Designing a minibinder against an HTH marR-type domain-containing protein

The target was an HTH marR-type domain-containing protein.

Target sequence: MNENRETLILDLSASFRKMIRLLQNDINTRFSEHMPYNEFSVLRALFLRSPQMASQIASEVNVTSSHITAVTDRLVRKGFVERKRSNSDRRIVYLEITENGREVTEKLEAVRKEYYKEKFKGWSDQEIEMVLELFGRVL

Starting binder sequence: SSDEYFDALMYAFDYLKNGDVDELFDLLFGDGDDDEDDEAYQEAMARLNNFRKKFQELLEKRKQ

This is the structural model for those sequences.
């Protein structure tokens, strides 16, 4: 085994972890005057497909079941999401985006897209392709 | 097209930004010492597998 290669892999892992944490903080700062980014992620998931169960959204946007409950409570209080029970099984609760939720989502989607465009504007298409290939192998 | 590449990139980073990075690394690079019967572990793995499926679909679209 090449010890230099092992060291490079450990360094890569540490750097990737640090990059994710920095990007998490960066986008939360960019969204701070609007809503927490994880709230927007849930709202956006409902904008793309509504209604959904909370468990489906939690899986789609990579949040825990406990976090999804807190986030949806906030979105319901803001009038962006409604809870509805299934007619066929009252234990099933669906989440549905409201018209106000759709309007705010459209505005914030532009903010999200502009954030990513600015963040990666120095990357060539070839560099983006290479990163996507690497992500497809690792994740 | 560059739009399809950008969509896949944004999807991957949204997944990474919303989760717990320590949990993710345990799933990807853990040696199997974790309790695989743990409900939290199984939920995290389900979220990762859902991401993998959708991410591969996005990667395939950009080849068209």
């Amino acid at each position: 085994m090449n010890e230099n290669r092992e060291t490079l892999i450990l360094d890569l892992s540490a750097s990737f972890r640090k990059m994710i944490r920095l990007l998490q903080n960066d986008i939360n700062t960019r969204f701070s005057e609007h809503m927490p980014y994880n709230e927007f992620s849930v709202l956006r998931a409902l904008f793309l497909r509504s209604p959904q169960m909370a468990s489906q959204i939690a899986s789609e946007v990579n949040v825990t079941s406990s976090h999804i409950t807190a986030v949806t409570d906030r979105l319901v209080r803001k009038g962006f999401v409604e809870r509805k029970r299934s007619n066929s099984d009252r234990r099933i609760v669906y989440l549905e985006i409201t018209e106000n939720g759709r309007e705010v989502t459209e505005k914030l989607e532009a903010v999200r897209k502009e954030y990513y465009k600015e963040k990666f504007k120095g990357w060539s298409d070839q560099e983006i392709e290479m990163v996507l290939e690497l992500f497809g192998r690792v994740l | 097209s560059s739009d399809e590449y950008f969509d896949a990139l944004m999807y991957a980073f949204d997944y990474l930004k919303n989760g717990d990075v320590d949990e993710l690394f345990d799933l990807l690079f853990g040696d199997g010492d974790d309790d695989e019967d743990d409900e939290a572990y199984q939920e995290a793995m389900a979220r990762l597998n859902n991401f993998r499926k959708k991410f591969q679909e996005l990667l395939e679209k950009r080849k068209q």

Every structure and binding outcome here was computed rather than measured.

The first candidate changed the binder's tyrosine 5 to phenylalanine, aspartate 22 to serine and alanine 46 to valine. Tyr5 had rested on target Glu129 and Leu132, Asp22 had formed salt bridges with target Arg17 and Arg21, and Ala46 had grazed target Ser59. What we got was a steep decline in predicted binding. No reliable complex emerged, so lost charge pairing was only a possible cause. The starting design remained the incumbent, our best so far.

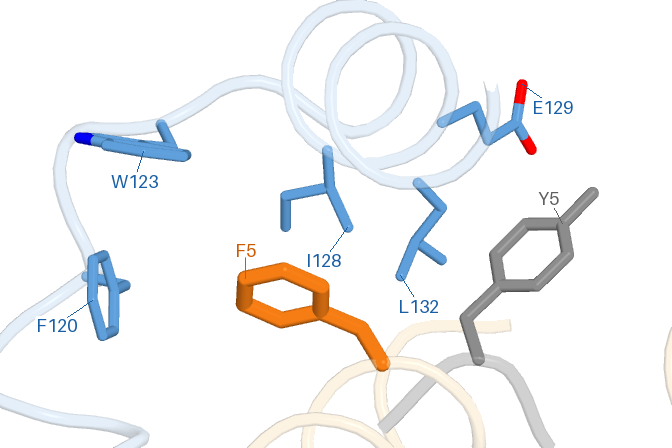
Tyrosine 5 to phenylalanine, old side chain gray and new orange, with target residues including Glu129 and Leu132 in blue. The close-ups each come from a single predicted structure, whose polar contacts are dashed; the discussion ignores those that don't recur across predictions.

Next came leucine 28 to lysine, arginine 47 to phenylalanine and phenylalanine 55 to tyrosine. Leu28 had touched target Leu139, Arg47 had hydrogen-bonded to target Asn62, and Phe55 had leaned on target Leu132, Phe135 and Gly136. When these went ahead, the incumbent was by far the better predicted binder. The candidate could not be placed with confidence. Adding polarity at greasy contacts or removing the hydrogen bond might each have hurt.

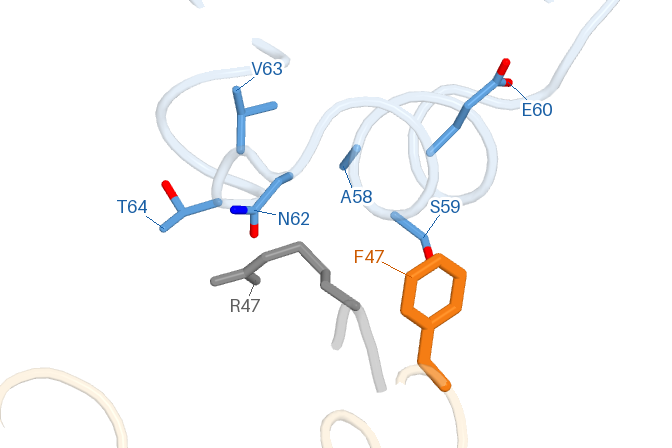
Arginine 47 to phenylalanine, laid onto the earlier design's pose, near target Ser59, Asn62 and Val63.

The third candidate took leucine 16 to phenylalanine, valine 21 to isoleucine and glutamine 56 to lysine. Leu16 had contacted target Phe16 and Ile20, Val21 target Arg17, Ile20 and Arg21, and Gln56 the backbone of target Gly136. With these mutations made, predicted binding went up, giving a new incumbent. The binder's Phe16 additionally reached target Phe135 and Leu139, Ile21 added target Phe16, and Lys56 found no lasting partner. Fuller hydrophobic packing probably helped, though no mutation was isolated.

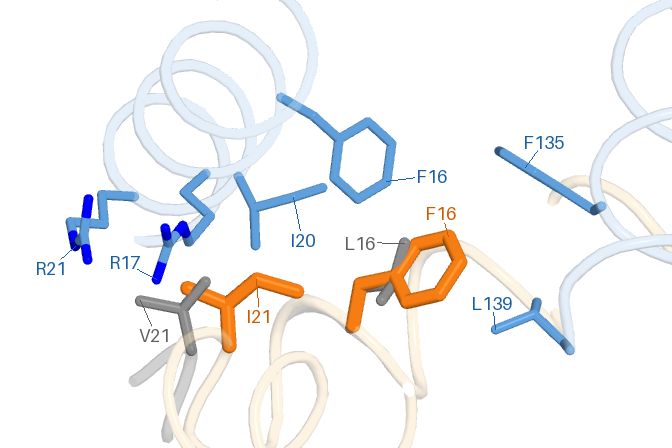
Leucine 16 to phenylalanine and valine 21 to isoleucine, with target Phe16, Ile20, Phe135 and Leu139.

Then came alanine 8 to leucine, in the first helix, where alanine had touched target Leu132. Against the target, this variant was predicted to perform better than the incumbent, and replaced it. Leu8 kept the same partner, presumably covering it more fully, while several contacts elsewhere shifted.

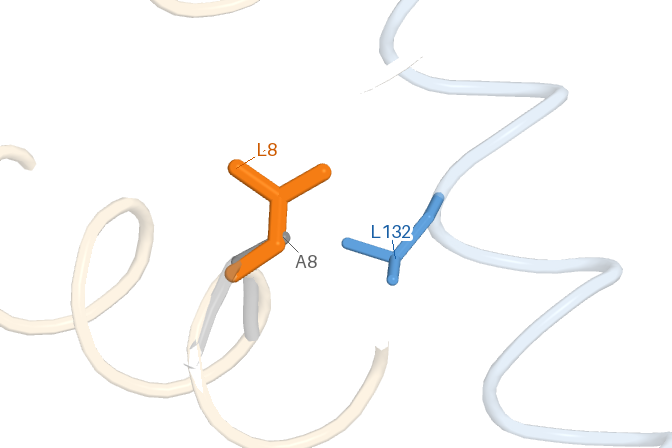
Alanine 8 to leucine, beside target Leu132.

The fifth candidate combined leucine 9 to phenylalanine, aspartate 31 to valine and arginine 47 to isoleucine. Leu9 had nestled against target Phe120, Ile128 and Leu132, loop residue Asp31 had no regular partner, and Arg47 had engaged target Ser59, Asn62 and Val63. With these, the modelled binder appeared to bind far less tightly. Phe9 added target Trp123, but Ile47 only brushed Asn62, making its missing hydrogen bond a suspect.

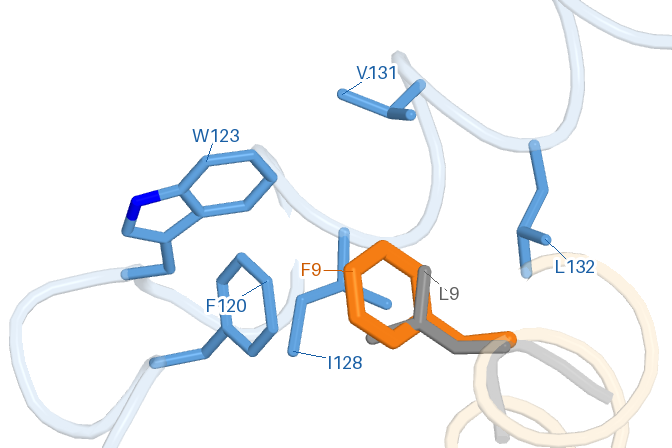
Leucine 9 to phenylalanine, among target Phe120, Trp123, Ile128 and Leu132.

The binder was next altered by lysine 17 to isoleucine. The lysine had lain along target Leu23, Gln24 and Ile27 and hydrogen-bonded to target Tyr116. The predicted grip stayed about as it was, and the incumbent stood. Ile17 kept the backbone hydrogen bond to Gln24 and met target Tyr37, perhaps offsetting the contacts it gave up.

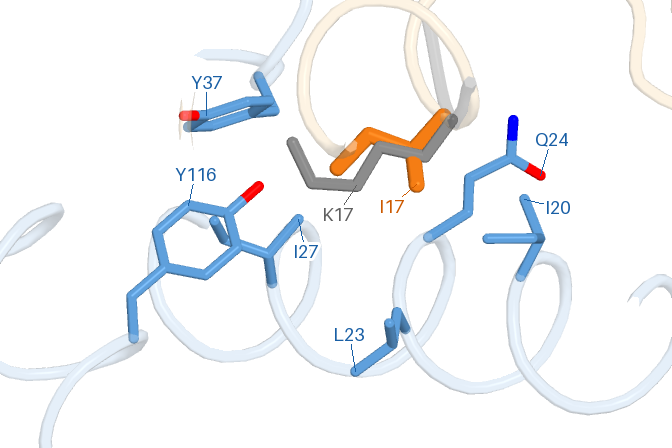
Lysine 17 to isoleucine, with target Gln24, Tyr37 and Tyr116.

The seventh candidate introduced tyrosine 11 to methionine, aspartate 14 to glutamate, phenylalanine 51 to histidine and lysine 54 to leucine. Asp14 had bonded to target Tyr37, Tyr116 and Arg112, Phe51 had touched target Leu139, and Tyr11 and Lys54 had skimmed target Arg112 and Glu60, respectively. What we got was a large decline in computed binding, with no trustworthy arrangement. Glutamate may have been too long for that polar network, or histidine too polar for Leu139.

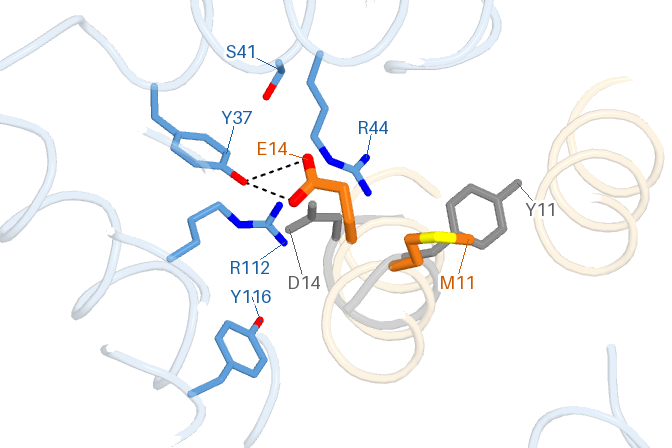
Aspartate 14 to glutamate and tyrosine 11 to methionine, near target Tyr37, Arg112 and Tyr116.

Next were lysine 17 to histidine, isoleucine 21 to tyrosine and leucine 28 to tryptophan. Lys17 had bonded to target Gln24 and Tyr116, Ile21 had covered target Phe16, Arg17, Ile20 and Arg21, and Leu28 had met target Leu139. Once these went ahead, the incumbent was much the better predicted binder. His17 lost the Tyr116 bond, Tyr21 retained only Ile20 and Arg21, and Trp28 stayed on Leu139. Binder Asp22 also lost its bridge to Arg21, suggesting that bulky rings had unsettled the second helix.

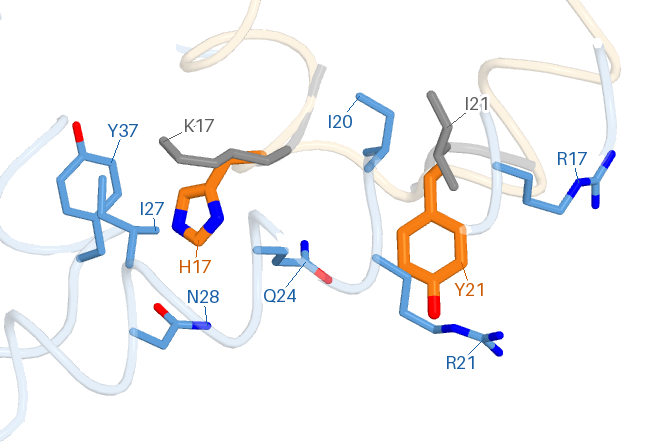
Lysine 17 to histidine and isoleucine 21 to tyrosine, with target Ile20, Arg21, Gln24 and Tyr37.

The ninth candidate carried leucine 9 to phenylalanine alone, where leucine had faced target Phe120, Ile128 and Leu132. Predicted binding stayed roughly put, and the mutation was not kept. The ring again added target Trp123, so this patch apparently accepted either hydrophobic side chain.

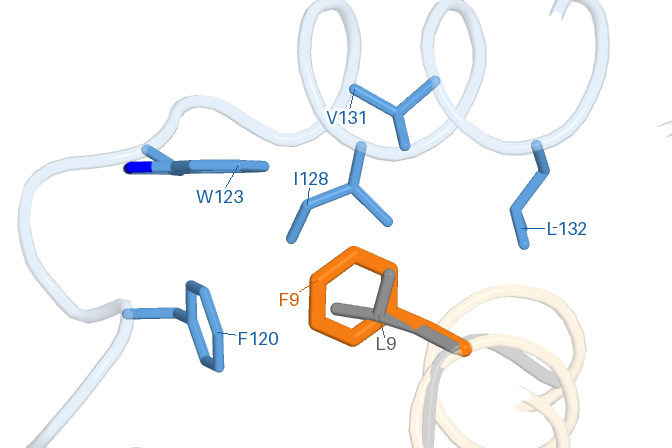
Leucine 9 to phenylalanine, with target Phe120, Trp123, Ile128, Val131 and Leu132.

Aspartate 31 to valine also came alone, at a loop position without lasting target contact. This variant was predicted to perform on par with the incumbent, which stayed. Valine found no partner either. By elimination, Ile47 became the likeliest cause of the fifth candidate's decline, although a combined effect remained possible.

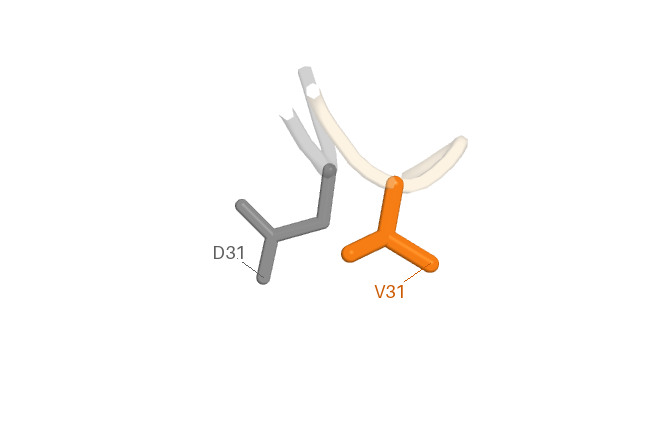
Aspartate 31 to valine, with no target residue near enough to draw.

The eleventh candidate changed methionine 10 to aspartate, phenylalanine 25 to arginine and arginine 47 to tyrosine. Met10 had lain against target Arg112, Lys113 and Tyr116, Phe25 against target Ser13, Phe16 and Arg17, and Arg47 against target Ser59, Asn62 and Val63. With these, the binder appeared in the prediction to bind far less tightly, and its position was uncertain. Charges at packing sites and the loss of Arg47 were both plausible causes.

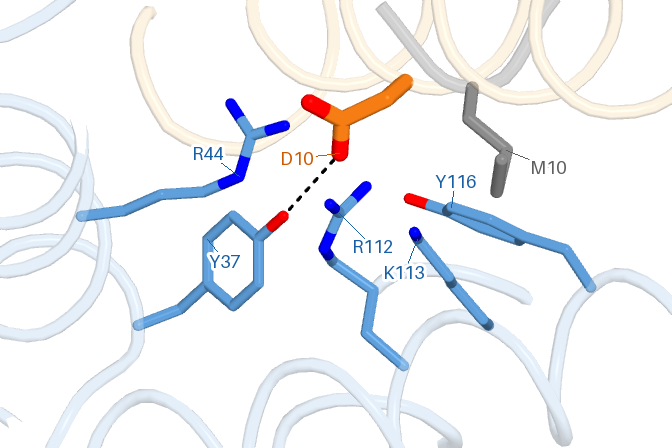
Methionine 10 to aspartate, near target Arg112, Lys113 and Tyr116.

The first helix was then altered by tyrosine 5 to serine, leucine 9 to phenylalanine, lysine 17 to isoleucine and asparagine 18 to leucine. Tyr5 and Leu9 had shared target Leu132, Lys17 had bonded to target Gln24 and Tyr116, and Asn18 to target Ser41 and the Val61 backbone. The predicted grip was thereby tightened, and all four mutations entered the incumbent. Ser5 hydrogen-bonded to target Glu129, and Phe9 reached target Trp123. Ile17 fitted against target Ile20, Leu23, Gln24, Ile27 and Tyr37, and Leu18 against target Tyr37, Asn38, Ser41 and Asn62. Since Phe9 and Ile17 had each been neutral alone, the gain probably involved Ser5, Leu18 or cooperation, such as neighboring hydrophobic side chains jointly covering Tyr37.

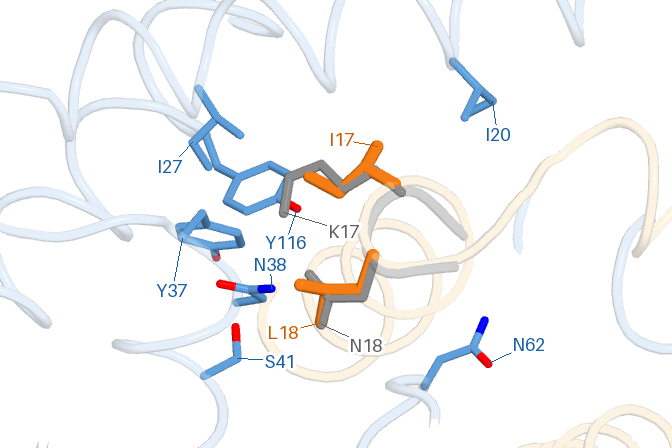
Lysine 17 to isoleucine and asparagine 18 to leucine, with target Ile27, Tyr37, Asn38 and Ser41.

The thirteenth candidate introduced aspartate 7 to glutamate, arginine 47 to isoleucine and arginine 62 to leucine. Asp7 had lacked a stable partner, Arg47 had held target Asn62 and Val63, and Arg62 had grazed target Glu129. What followed was a sharp decline in predicted binding. Glu7 bridged to target Arg44 and Lys113 but approached the like-charged Glu109, while Ile47 and Leu62 only skimmed target Asn62 and Leu132, respectively. The new salt bridges seemingly could not make up for losses that again included Arg47.

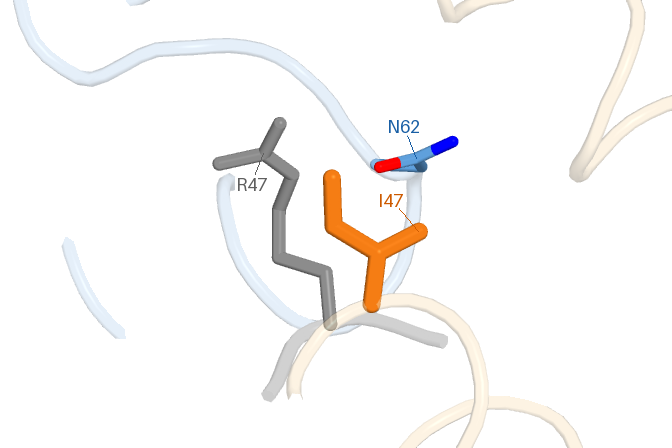
Arginine 47 to isoleucine beside target Asn62, with the old binder laid onto the new pose.

Then came aspartate 3 to glutamate, phenylalanine 25 to leucine and aspartate 26 to phenylalanine. Only Phe25 had consistently touched the target, at Ser13, Phe16 and Arg17. When these went ahead, the incumbent was about matched in predicted binding, and was retained. Leu25 kept just Arg17 and the other two stayed unengaged, suggesting that the ring at 25 was dispensable in this setting.

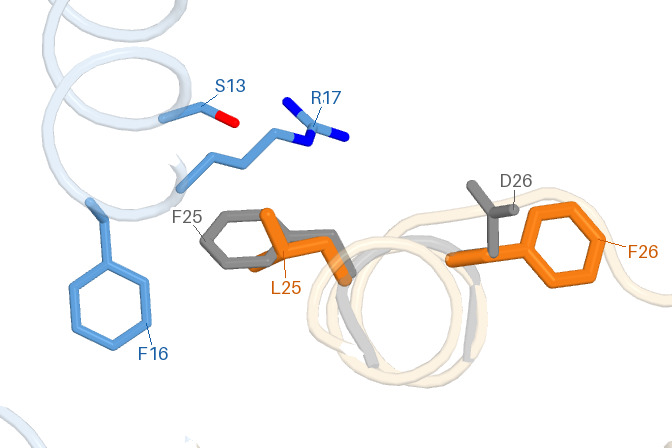
Phenylalanine 25 to leucine and aspartate 26 to phenylalanine, near target Ser13, Phe16 and Arg17.

Aspartate 31 to valine returned on the newer incumbent, where the aspartate still had no settled contact. Computed binding stayed essentially put, as did the incumbent. Valine remained unengaged too, presumably because this position lay outside the interface.

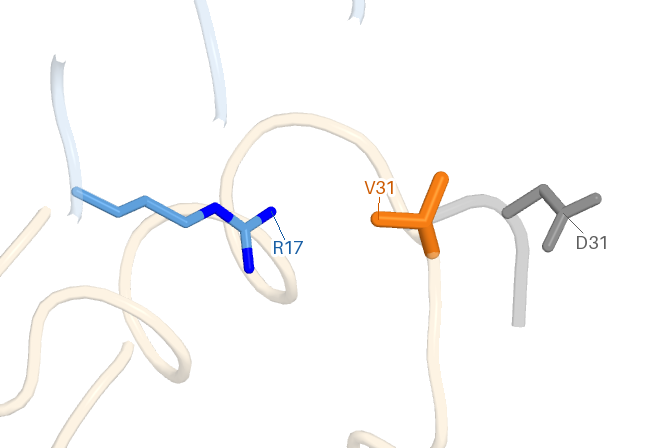
Aspartate 31 to valine and target Arg17, with the old binder laid onto the new pose.

The sixteenth candidate combined serine 2 to histidine, isoleucine 17 to leucine, arginine 52 to isoleucine and phenylalanine 55 to valine. Ser2 had brushed target Asp125, Ile17 had reached target Tyr37 among others, Arg52 had bonded to the target's Leu139 backbone, and Phe55 had covered target Leu132, Phe135 and Leu139. This variant was predicted to perform far worse than the incumbent. His2 remained peripheral, Leu17 missed Tyr37, Ile52 lost the hydrogen bond, and Val55 made no lasting contact. Weaker anchoring of the third helix probably contributed.

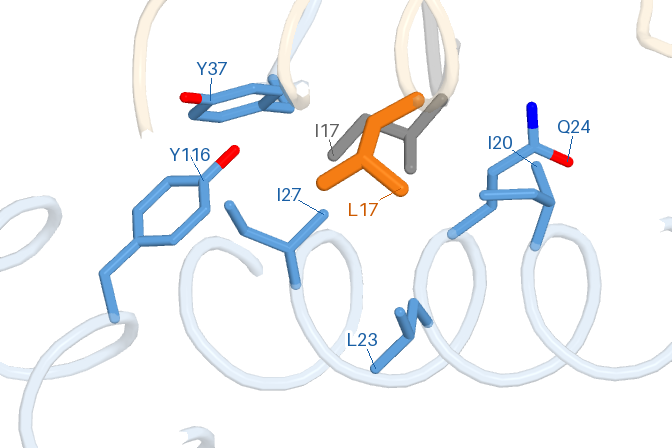
Isoleucine 17 to leucine, among target Ile20, Leu23, Gln24, Ile27 and Tyr37.

Next came phenylalanine 13 to aspartate, phenylalanine 29 to alanine, glutamate 43 to arginine and phenylalanine 55 to valine. Phe13 had sat among target Met19, Ile20, Leu23, Tyr116, Phe120 and Phe135. Phe29 had touched target Val138, Glu43 had grazed target Ser65, and Phe55 had covered the patch around Phe135. With these, the modelled binder appeared to bind far less tightly, and no dependable complex formed. A charge in Phe13's hydrophobic pocket was a likely cost, though inseparable from the other mutations.

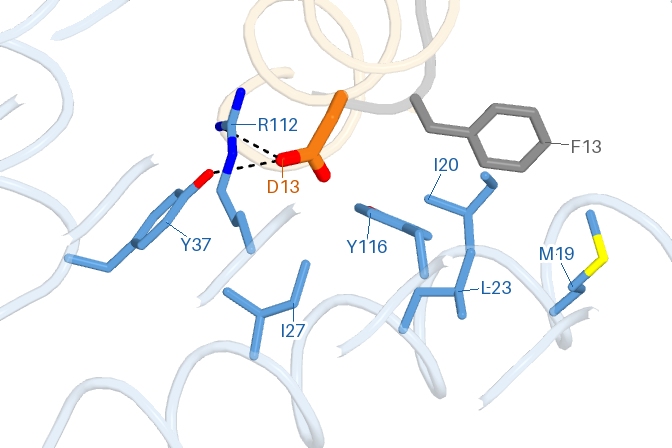
Phenylalanine 13 to aspartate, with target Met19, Ile20, Leu23 and Tyr116.

The binder was then altered by phenylalanine 25 to leucine, leucine 27 to isoleucine and arginine 47 to isoleucine. Phe25 had rested on target Ser13, Phe16 and Arg17, Leu27 had no regular partner, and Arg47 had held target Asn62 and Val63. The predicted grip was greatly loosened. Leu25 and Ile27 made no stable contact, and Ile47 touched Asn62 without a hydrogen bond. Because Leu25 had been tolerated earlier, suspicion again fell on position 47.

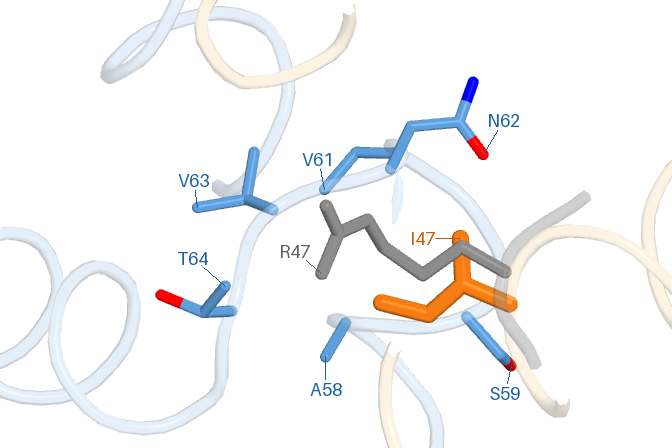
Arginine 47 to isoleucine, near target Ser59, Val61, Asn62 and Val63.

The nineteenth candidate introduced tyrosine 15 to phenylalanine, where tyrosine had met target Asn62 through packing and a backbone hydrogen bond. What we got was no real shift in predicted binding, and the incumbent stayed. Both contacts survived, so the hydroxyl apparently added little.

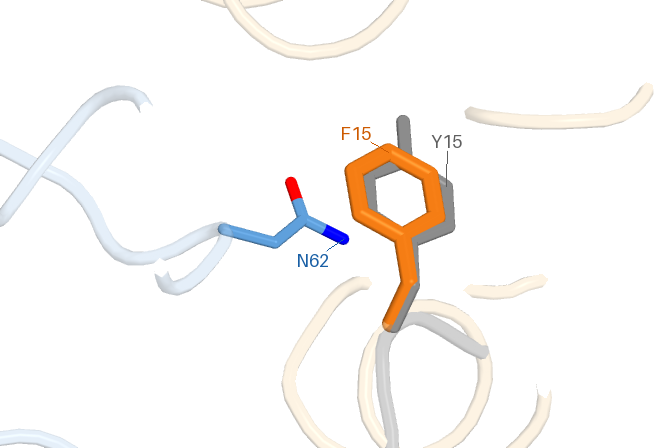
Tyrosine 15 to phenylalanine, beside target Asn62.

The best design overall was therefore the twelfth candidate, predicted to bind far better than the start. It had acquired Ser5, Leu8, Phe9, Phe16, Ile17, Leu18, Ile21 and Lys56, and its interface was modelled with confidence.

Final binder sequence: SSDESFDLFMYAFDYFILGDIDELFDLLFGDGDDDEDDEAYQEAMARLNNFRKKFKELLEKRKQ

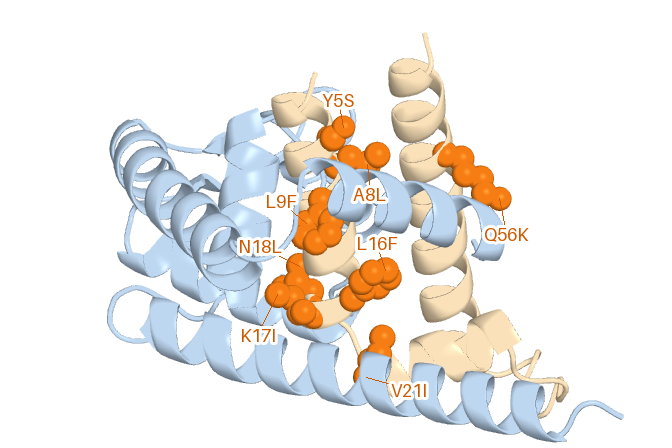
The whole final complex, target pale blue and binder pale orange, with side chains that differ from the start as orange spheres.

So what did this target want? The predictions favored a broad hydrophobic face on the binder's first helix: leucine at 8 against target Leu132, leucine or phenylalanine at 9, methionine at 10, and phenylalanines at 13 and 16 around target Ile20 and Phe135. Aliphatic side chains at 17, 18 and 21 extended that face, while binder Leu28, Phe29, Phe51 and Phe55 covered the target's C-terminal end. Only Leu8 earned its gain alone, so the other preferences rested on combinations and contacts.

The predictions also favored keeping the polar anchors: Asp14 for target Tyr37, Arg112 and Tyr116, Asp22 for target Arg17 and Arg21, Arg52 for the target's Leu139 backbone, and especially Arg47 for target Asn62. Every candidate that replaced Arg47 fared far worse, though always alongside other mutations. Also disfavored were combinations that put charges at packing positions, bulky rings at 21 and 28, or valine at 55, whereas the hydroxyl at 15 and the swap to valine at 31 made little predicted difference.